The target is a bacterial YubB ferredoxin-like domain-containing protein: MKYCFVEFQVDDSKIFNALCKVFNEIKKDKDNNSWRNEEDWLIFFDRKALSHFWWPSEEEETEHFRRWFATPVEQRWTDPSLETPWDFYSMFDAFQNGEYQLIACRMVSTNRARLEFEPFSYPYGGTGAIQALVESFDFVIIAEDDGIEYTKFNL

The starting design is a 67-residue minibinder: REVADKLQEYLRNRYGLQRMLKKAIEAADNGEDPIENLEIAIETTEKLIDLKESFVIYLKMELKKRQ

The predicted pose of the binder on its target:
Amino acid sequence: MKYCFVEFQVDDSKIFNALCKVFNEIKKDKDNNSWRNEEDWLIFFDRKALSHFWWPSEEEETEHFRRWFATPVEQRWTDPSLETPWDFYSMFDAFQNGEYQLIACRMVSTNRARLEFEPFSYPYGGTGAIQALVESFDFVIIAEDDGIEYTKFNL
Amino acid sequence: REVADKLQEYLRNRYGLQRMLKKAIEAADNGEDPIENLEIAIETTEKLIDLKESFVIYLKMELKKRQ
Repeated sequence: MKYCFVEFQVDDSKIFNALCKVFNEIKKDKDNNSWRNEEDWLIFFDRKALSHFWWPSEEEETEHFRRWFATPVEQRWTDPSLETPWDFYSMFDAFQNGEYQLIACRMVSTNRARLEFEPFSYPYGGTGAIQALVESFDFVIIAEDDGIEYTKFNL
Repeated sequence: REVADKLQEYLRNRYGLQRMLKKAIEAADNGEDPIENLEIAIETTEKLIDLKESFVIYLKMELKKRQ
């Protein structure tokens, strides 16, 4: 059986093992539908990994949504200045609500790995949280296959 | 795909607003400026409605392009 995946380059096996550790903890909570407190996820991420996420102050978050809703609806979806990285805690909400099963975090060659998943249905919510998790460990995503389309990423 | 990328953007904003709503409700339940925090919760809920309507408009635009 062939699973859907997000495929990435691995240049450090120690960092890959750290990614796999948090992946398996997310899979555990998701499979059991029993989610730990959101702050409990911080221990799996070092300071560099945490820096990949958006950590808005209350004021910054309010201003982001003020700008978003002040932008005409026809333009909101194309204005790159409105884009933000994932909020750390929102990434875990996306994992919780994603309509897919997390399968495995595994090496597929000497320098490539996959996070494997299997959608329950389509649309399944996309791979945004999976990509954010992989990228937070400084791995470069090179491809994804969601069962409908194989997409090769530019390096 | 571009539509899938916009779903991710929608989800990022939705989860952000949902967190704001949760915090406002918890503050009000704890007696922390309850009128102000309930007003924030109302505004945040209205923004969640607007977000969903905005995404429907985007999807209709994408459908029209393919017709």

The site on the target mixes aromatic residues (F65, W68, F69, W77, W86) with acidic ones (E38, E61, D87, D93) and a glycine-rich stretch from G125 to G128. The binder meets it with two helices. All structures and binding effects here are computed rather than measured. Each mutant is built on the best design so far, which I call the template.

## Mutant 1: K6W, F55L

This mutant and the template are predicted to bind about equally. Both new side chains still touch target W77, though the hydrogen bond from binder K6 to its backbone is lost. Neither mutation is kept.

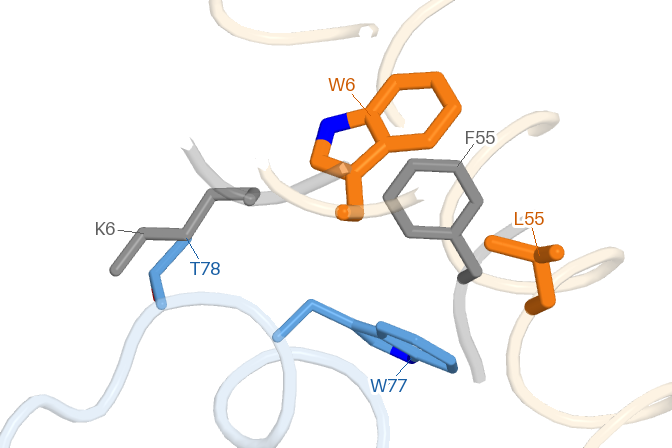
K6W and F55L near target W77 and T78, with old side chains gray, new ones orange and target residues blue. In every panel, a dashed line is a polar contact in that particular model; some don't hold up in repeat predictions, and the text doesn't count them.

## Mutant 2: K47Q, K52E

If you make these mutations, predicted binding goes up, giving a new template. Binder Q47 rests on target F69 as the lysine did, and position 52 has no lasting contact either way. Lower positive charge may suit this acidic target, but neither mutation can be credited alone.

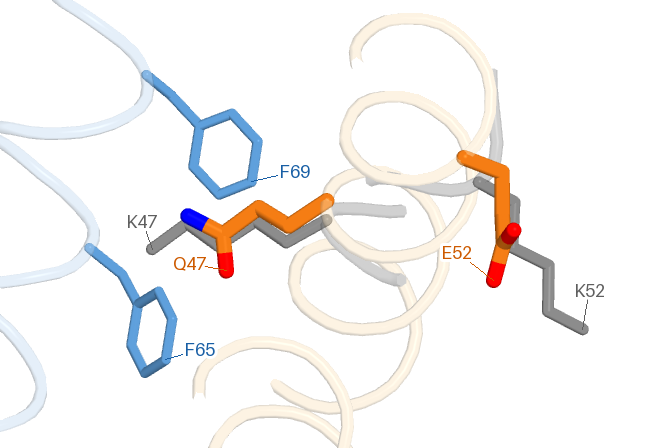
K47Q and K52E with target F65 and F69.

## Mutant 3: E9D, L17I

Following these mutations, the target is expected to be bound less well, so the template stays. The shorter binder D9 keeps target W77 but loses W68, while binder I17 retains target F65 and F69. Lost reach may outweigh escaping the like charge of target E83, though both new residues also favor helices less.

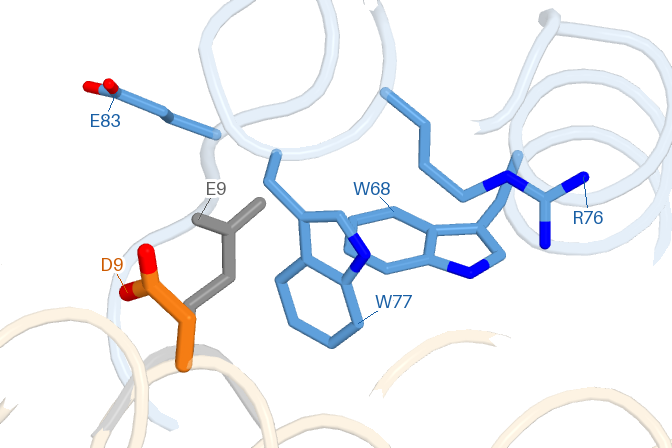
E9D with target W68, R76, W77 and E83.

## Mutant 4: D50E

Carrying D50E, the design is predicted to be a stronger binder and becomes the template. Either acid touches target F69 and forms a salt bridge with target R76, while binder R19 gains contact with target S90. Glutamate's extra reach or greater helix preference could explain the gain.

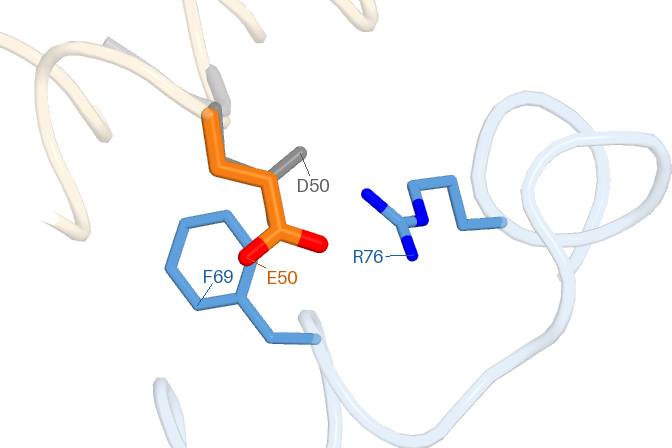
D50E with target F69 and R76.

## Mutant 5: Y58M

With Y58M, the modelled binder holds the target more firmly, and the mutation is carried forward. Both side chains lie against target W77, where flexible methionine may fit better. The contacts don't settle it: binder E9 moves clear of target E83, but binder K6 loses its hydrogen bond and E50 its salt bridge.

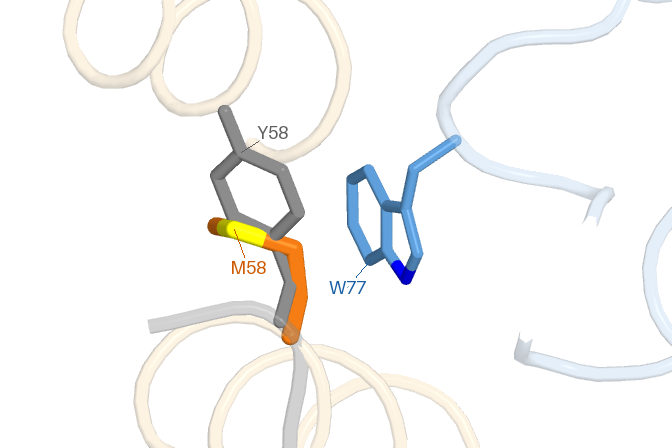
Y58M beside target W77.

## Mutant 6: Q8N

For Q8N, the computed verdict is neutral, and the template is unchanged. The shorter amide keeps a hydrogen bond to the backbone of target G128. It gives up packing there and a bond to target G125, apparently at little cost.

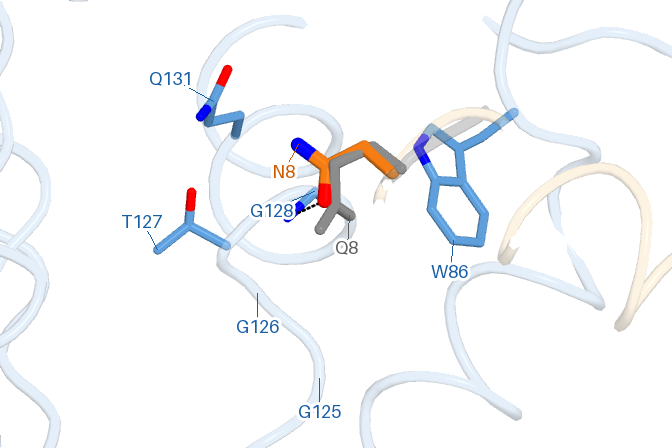
Q8N with target W86, G125 to G128, and Q131.

## Mutant 7: R19K

Against the template, R19K is predicted to bind far more weakly and is dropped. Binder R19 bridges target E38 and D93 while lying against Y89 and S90. Lysine pairs with target E61 and D87 instead, and binder Y15 loses target W86 and N97. Charge alone seems insufficient, with arginine's broad, forked tip probably mattering too.

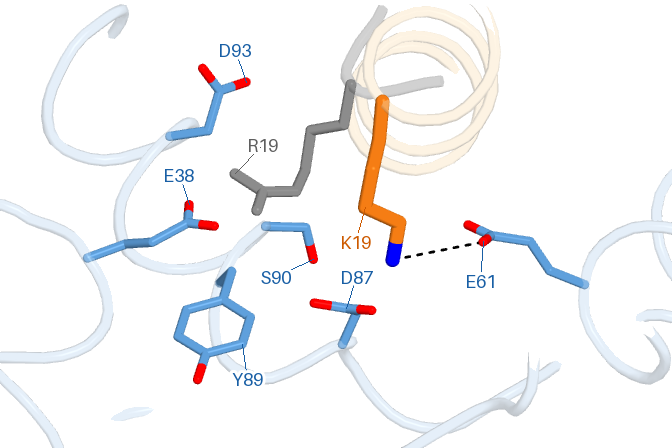
R19K with target E38, E61, D87, Y89, S90 and D93.

## Mutant 8: R19Y

If you make R19Y, predicted binding goes down, so arginine stays. Tyrosine loses both salt bridges and finds no stable partner, while binder R12 shifts from target T84 and W86 toward W54 and E61. A large, flat side chain appears to be no substitute either.

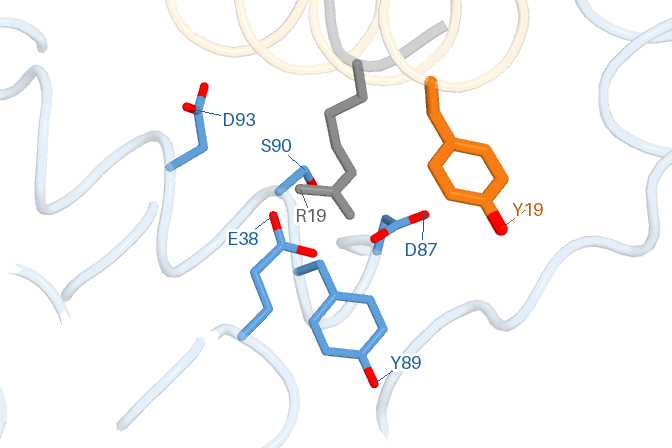
R19Y with target E38, D87, Y89, S90 and D93.

## Mutant 9: Q8N, G16Q

After these mutations, the target is expected to be bound better, and both enter the template. Binder G16 only grazed the surface, whereas Q16 nestles against target W54, F65 and D87 and hydrogen-bonds to E61 and D87. Binder N8 bonds to the backbone of target T127 and G128. Since Q8N alone was neutral on the same template, G16Q likely supplies the gain by filling unused space.

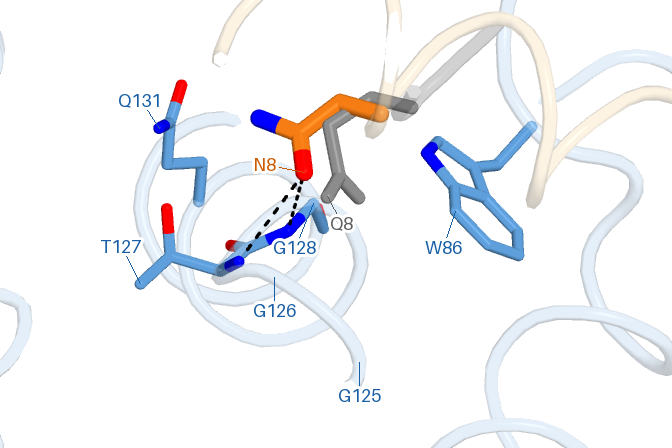
Q8N with target W86, G125 to G128, and Q131.

## Mutant 10: V56I, M61Q

Carrying this pair, the binder is predicted to be no different in strength, and neither is kept. Position 56 stays off the interface, and binder Q61 mostly loses methionine's contact with target E74, suggesting that this edge contributes little.

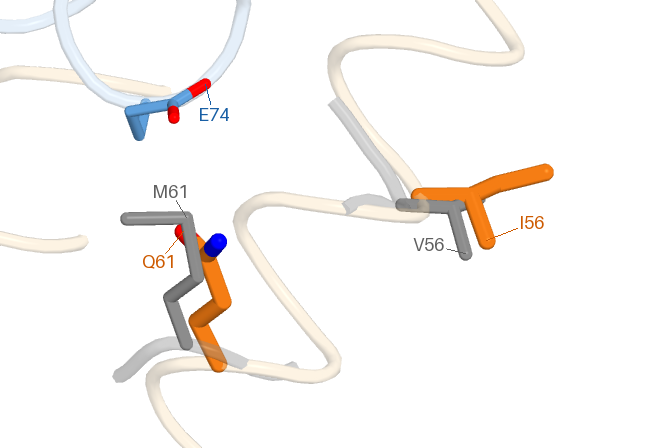
M61Q and V56I with target E74.

## Mutant 11: Y15S, Q16R

With these mutations, the modelled binder grips less firmly, so both are discarded. Binder S15 hydrogen-bonds to target D93 but loses the ring's contacts with target W86, A94 and N97. Binder R16 keeps glutamine's packing and forms a salt bridge with target D87, but no longer bonds to E61. Losing the ring is a plausible cause, though the effects aren't separated.

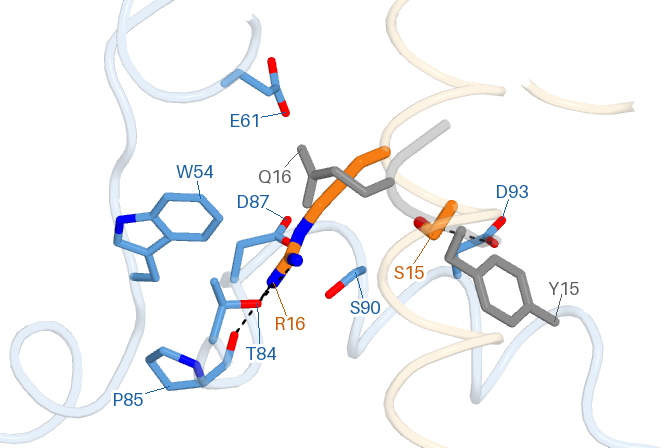
Q16R and Y15S with target W54, E61, T84, P85, D87, S90 and D93.

## Mutant 12: R12L

Looking at R12L, the predicted effect is neutral, and the template keeps arginine. Leucine still covers target W86 but cannot hydrogen-bond to the backbone of T84. That bond may be dispensable, or offset by a new one from binder Q16 to target S90.

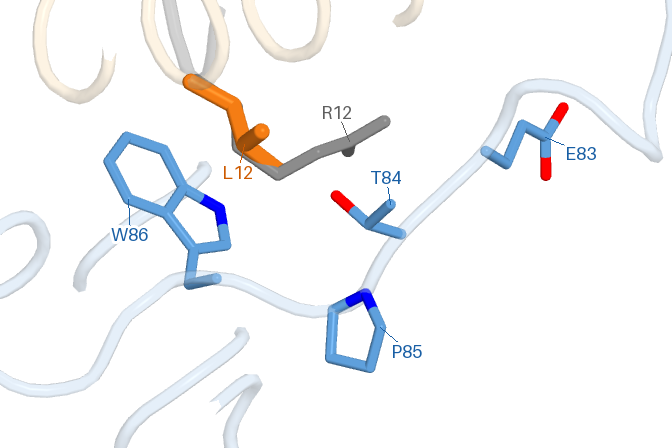
R12L with target E83 to W86.

## Mutant 13: L7E, N8Y

Mutant and template are computed to bind about the same, so nothing is carried forward. Binder Y8 trades backbone hydrogen bonds for a bond to target W86 and added packing on W86 and Q131, while binder E7 has no lasting partner. Binder R1 and R19 each lose a salt bridge, perhaps cancelling any benefit.

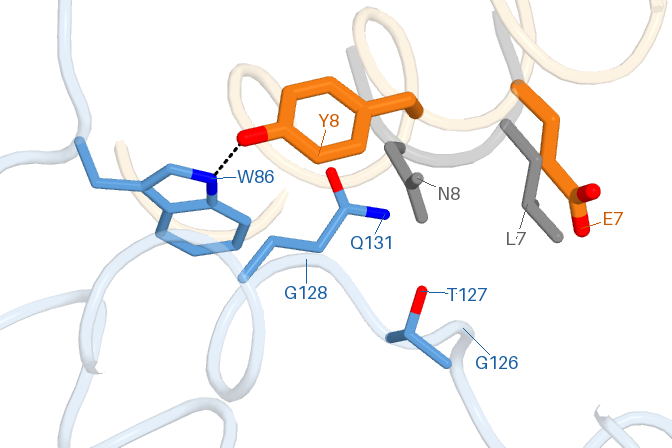
N8Y and L7E with target W86, G126 to G128, and Q131.

## Mutant 14: L7K, M58F

If you make these two, predicted binding stays put, as does the template. Binder K7 merely brushes target P123 and G126, and binder F58 takes over the contact with target W77. A ring at 58 can therefore be tolerated, at least in this combination.

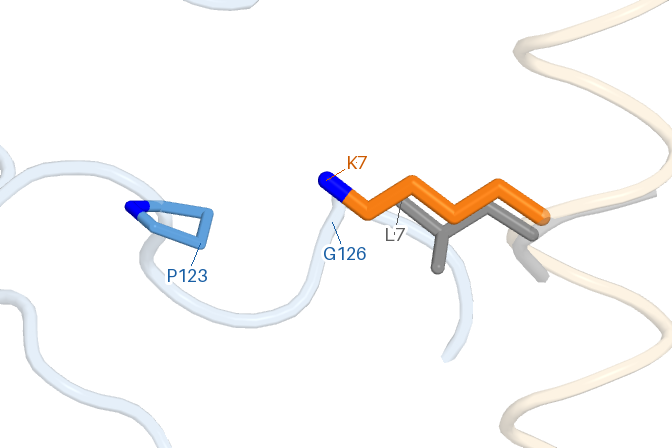
L7K near target P123 and G126.

## Mutant 15: Y10F

Following Y10F, the target is expected to be bound about as well as before, and the mutation isn't adopted. Either ring sits against target W77, so the hydroxyl seems unimportant.

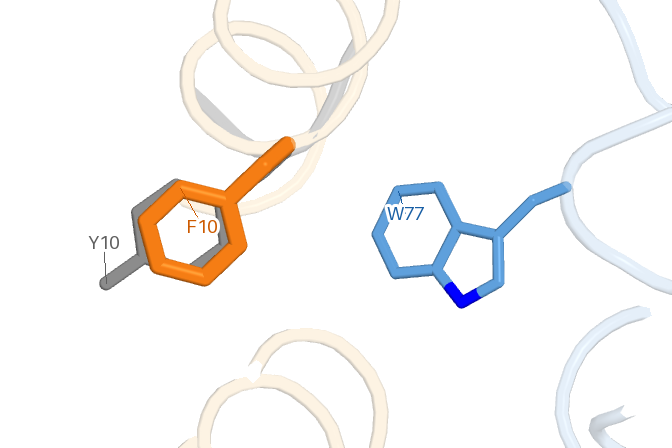
Y10F beside target W77.

## Mutant 16: Q16V, M58Y

Carrying both, the binder is predicted to roughly match the template, which stays. Binder V16 touches target W54, E61 and F65 without glutamine's hydrogen bonds, so filling the space may be what counts. Binder Y58 still meets target W77. Methionine beat tyrosine earlier, so either valine compensates or that preference depends on context.

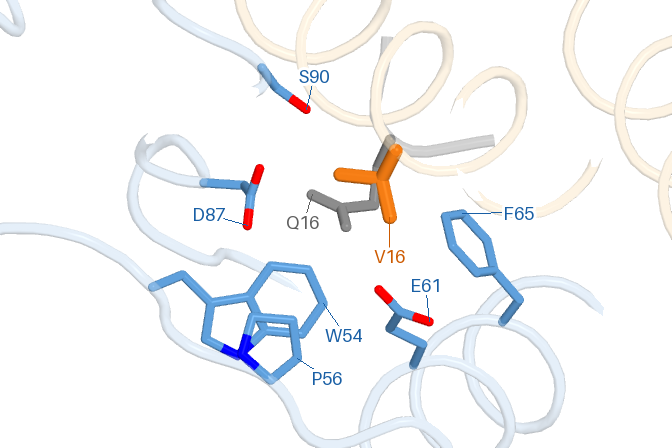
Q16V with target W54, P56, E61, F65, D87 and S90.

## Mutant 17: N13V, S54F

With this pair, the modelled hold on the target weakens, and neither is kept. Binder V13 loses the hydrogen bond to target H64, and binder F54 loses those to target R76 and W77. Both add nonpolar contact, which apparently doesn't repay the loss, and binder Y10 also comes off target W77.

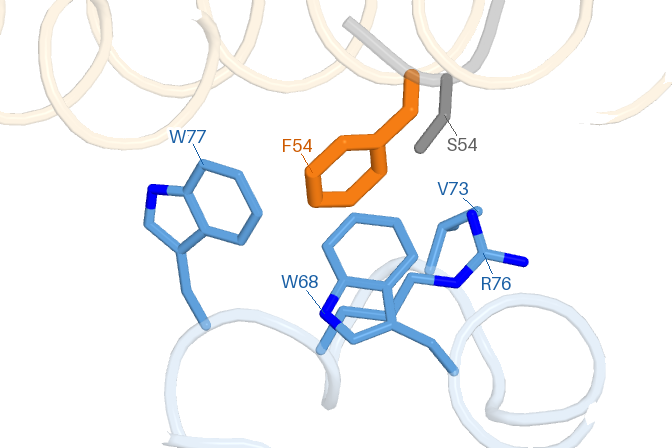
S54F with target W68, V73, R76 and W77.

## Mutant 18: Y10L, S54L

For these mutations, the computed verdict is unfavorable, and the template stands. Binder L10 touches target W68 and W77, but binder L54 loses serine's hydrogen bonds, and its neighbors F55 and I57 lose target W77 and V73 respectively. Both mutants with a bulky residue at 54 fare worse, hinting at a need for something small and polar, though neither isolates it.

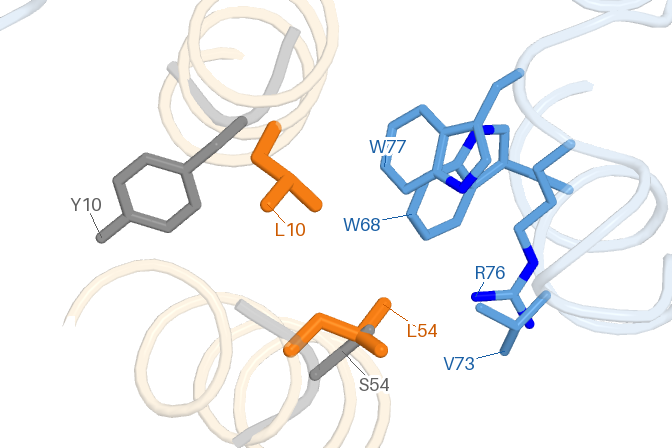
S54L and Y10L with target W68, V73, R76 and W77, the old binder overlaid on the new pose.

## What the target wants

The best design carries Q8N, G16Q, K47Q, D50E, K52E and Y58M, and is predicted to bind far better than the start, with a confidently modelled interface: REVADKLNEYLRNRYQLQRMLKKAIEAADNGEDPIENLEIAIETTEQLIELEESFVIMLKMELKKRQ

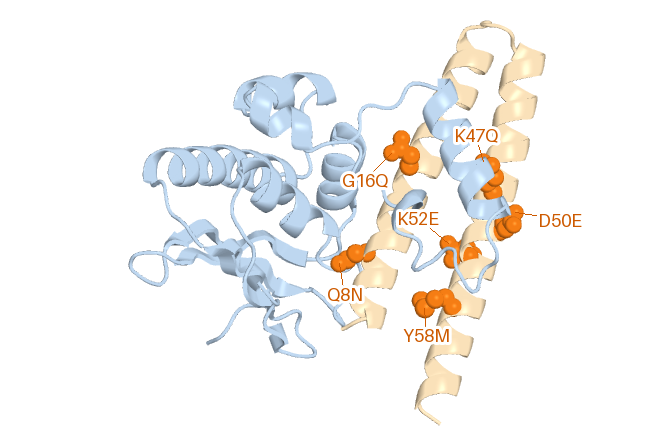
The final complex, with the target pale blue, the binder pale orange and side chains changed from the start as orange spheres.

On the binder's first helix, the predictions most clearly favor arginine at 19, bridging target E38 and D93. They also favor a side chain such as glutamine at 16, filling the space by target W54 and F65, and probably an aromatic ring at 15. Binder E9, N13 and L17 are worth keeping, although that evidence comes from paired mutations.

On the second helix, they favor glutamate at 50 against target F69, methionine at 58 against target W77 (perhaps depending on context), and probably a small hydrogen-bonding serine at 54. Glutamine at 47 together with glutamate at 52 does better than two lysines.

Binder positions 7, 8, 12, 56 and 61 look tolerant, and either ring tried serves at 10. The changes to avoid are replacing binder R19, even with lysine, and, less certainly, shrinking position 15 or putting a bulky hydrophobic residue at 54.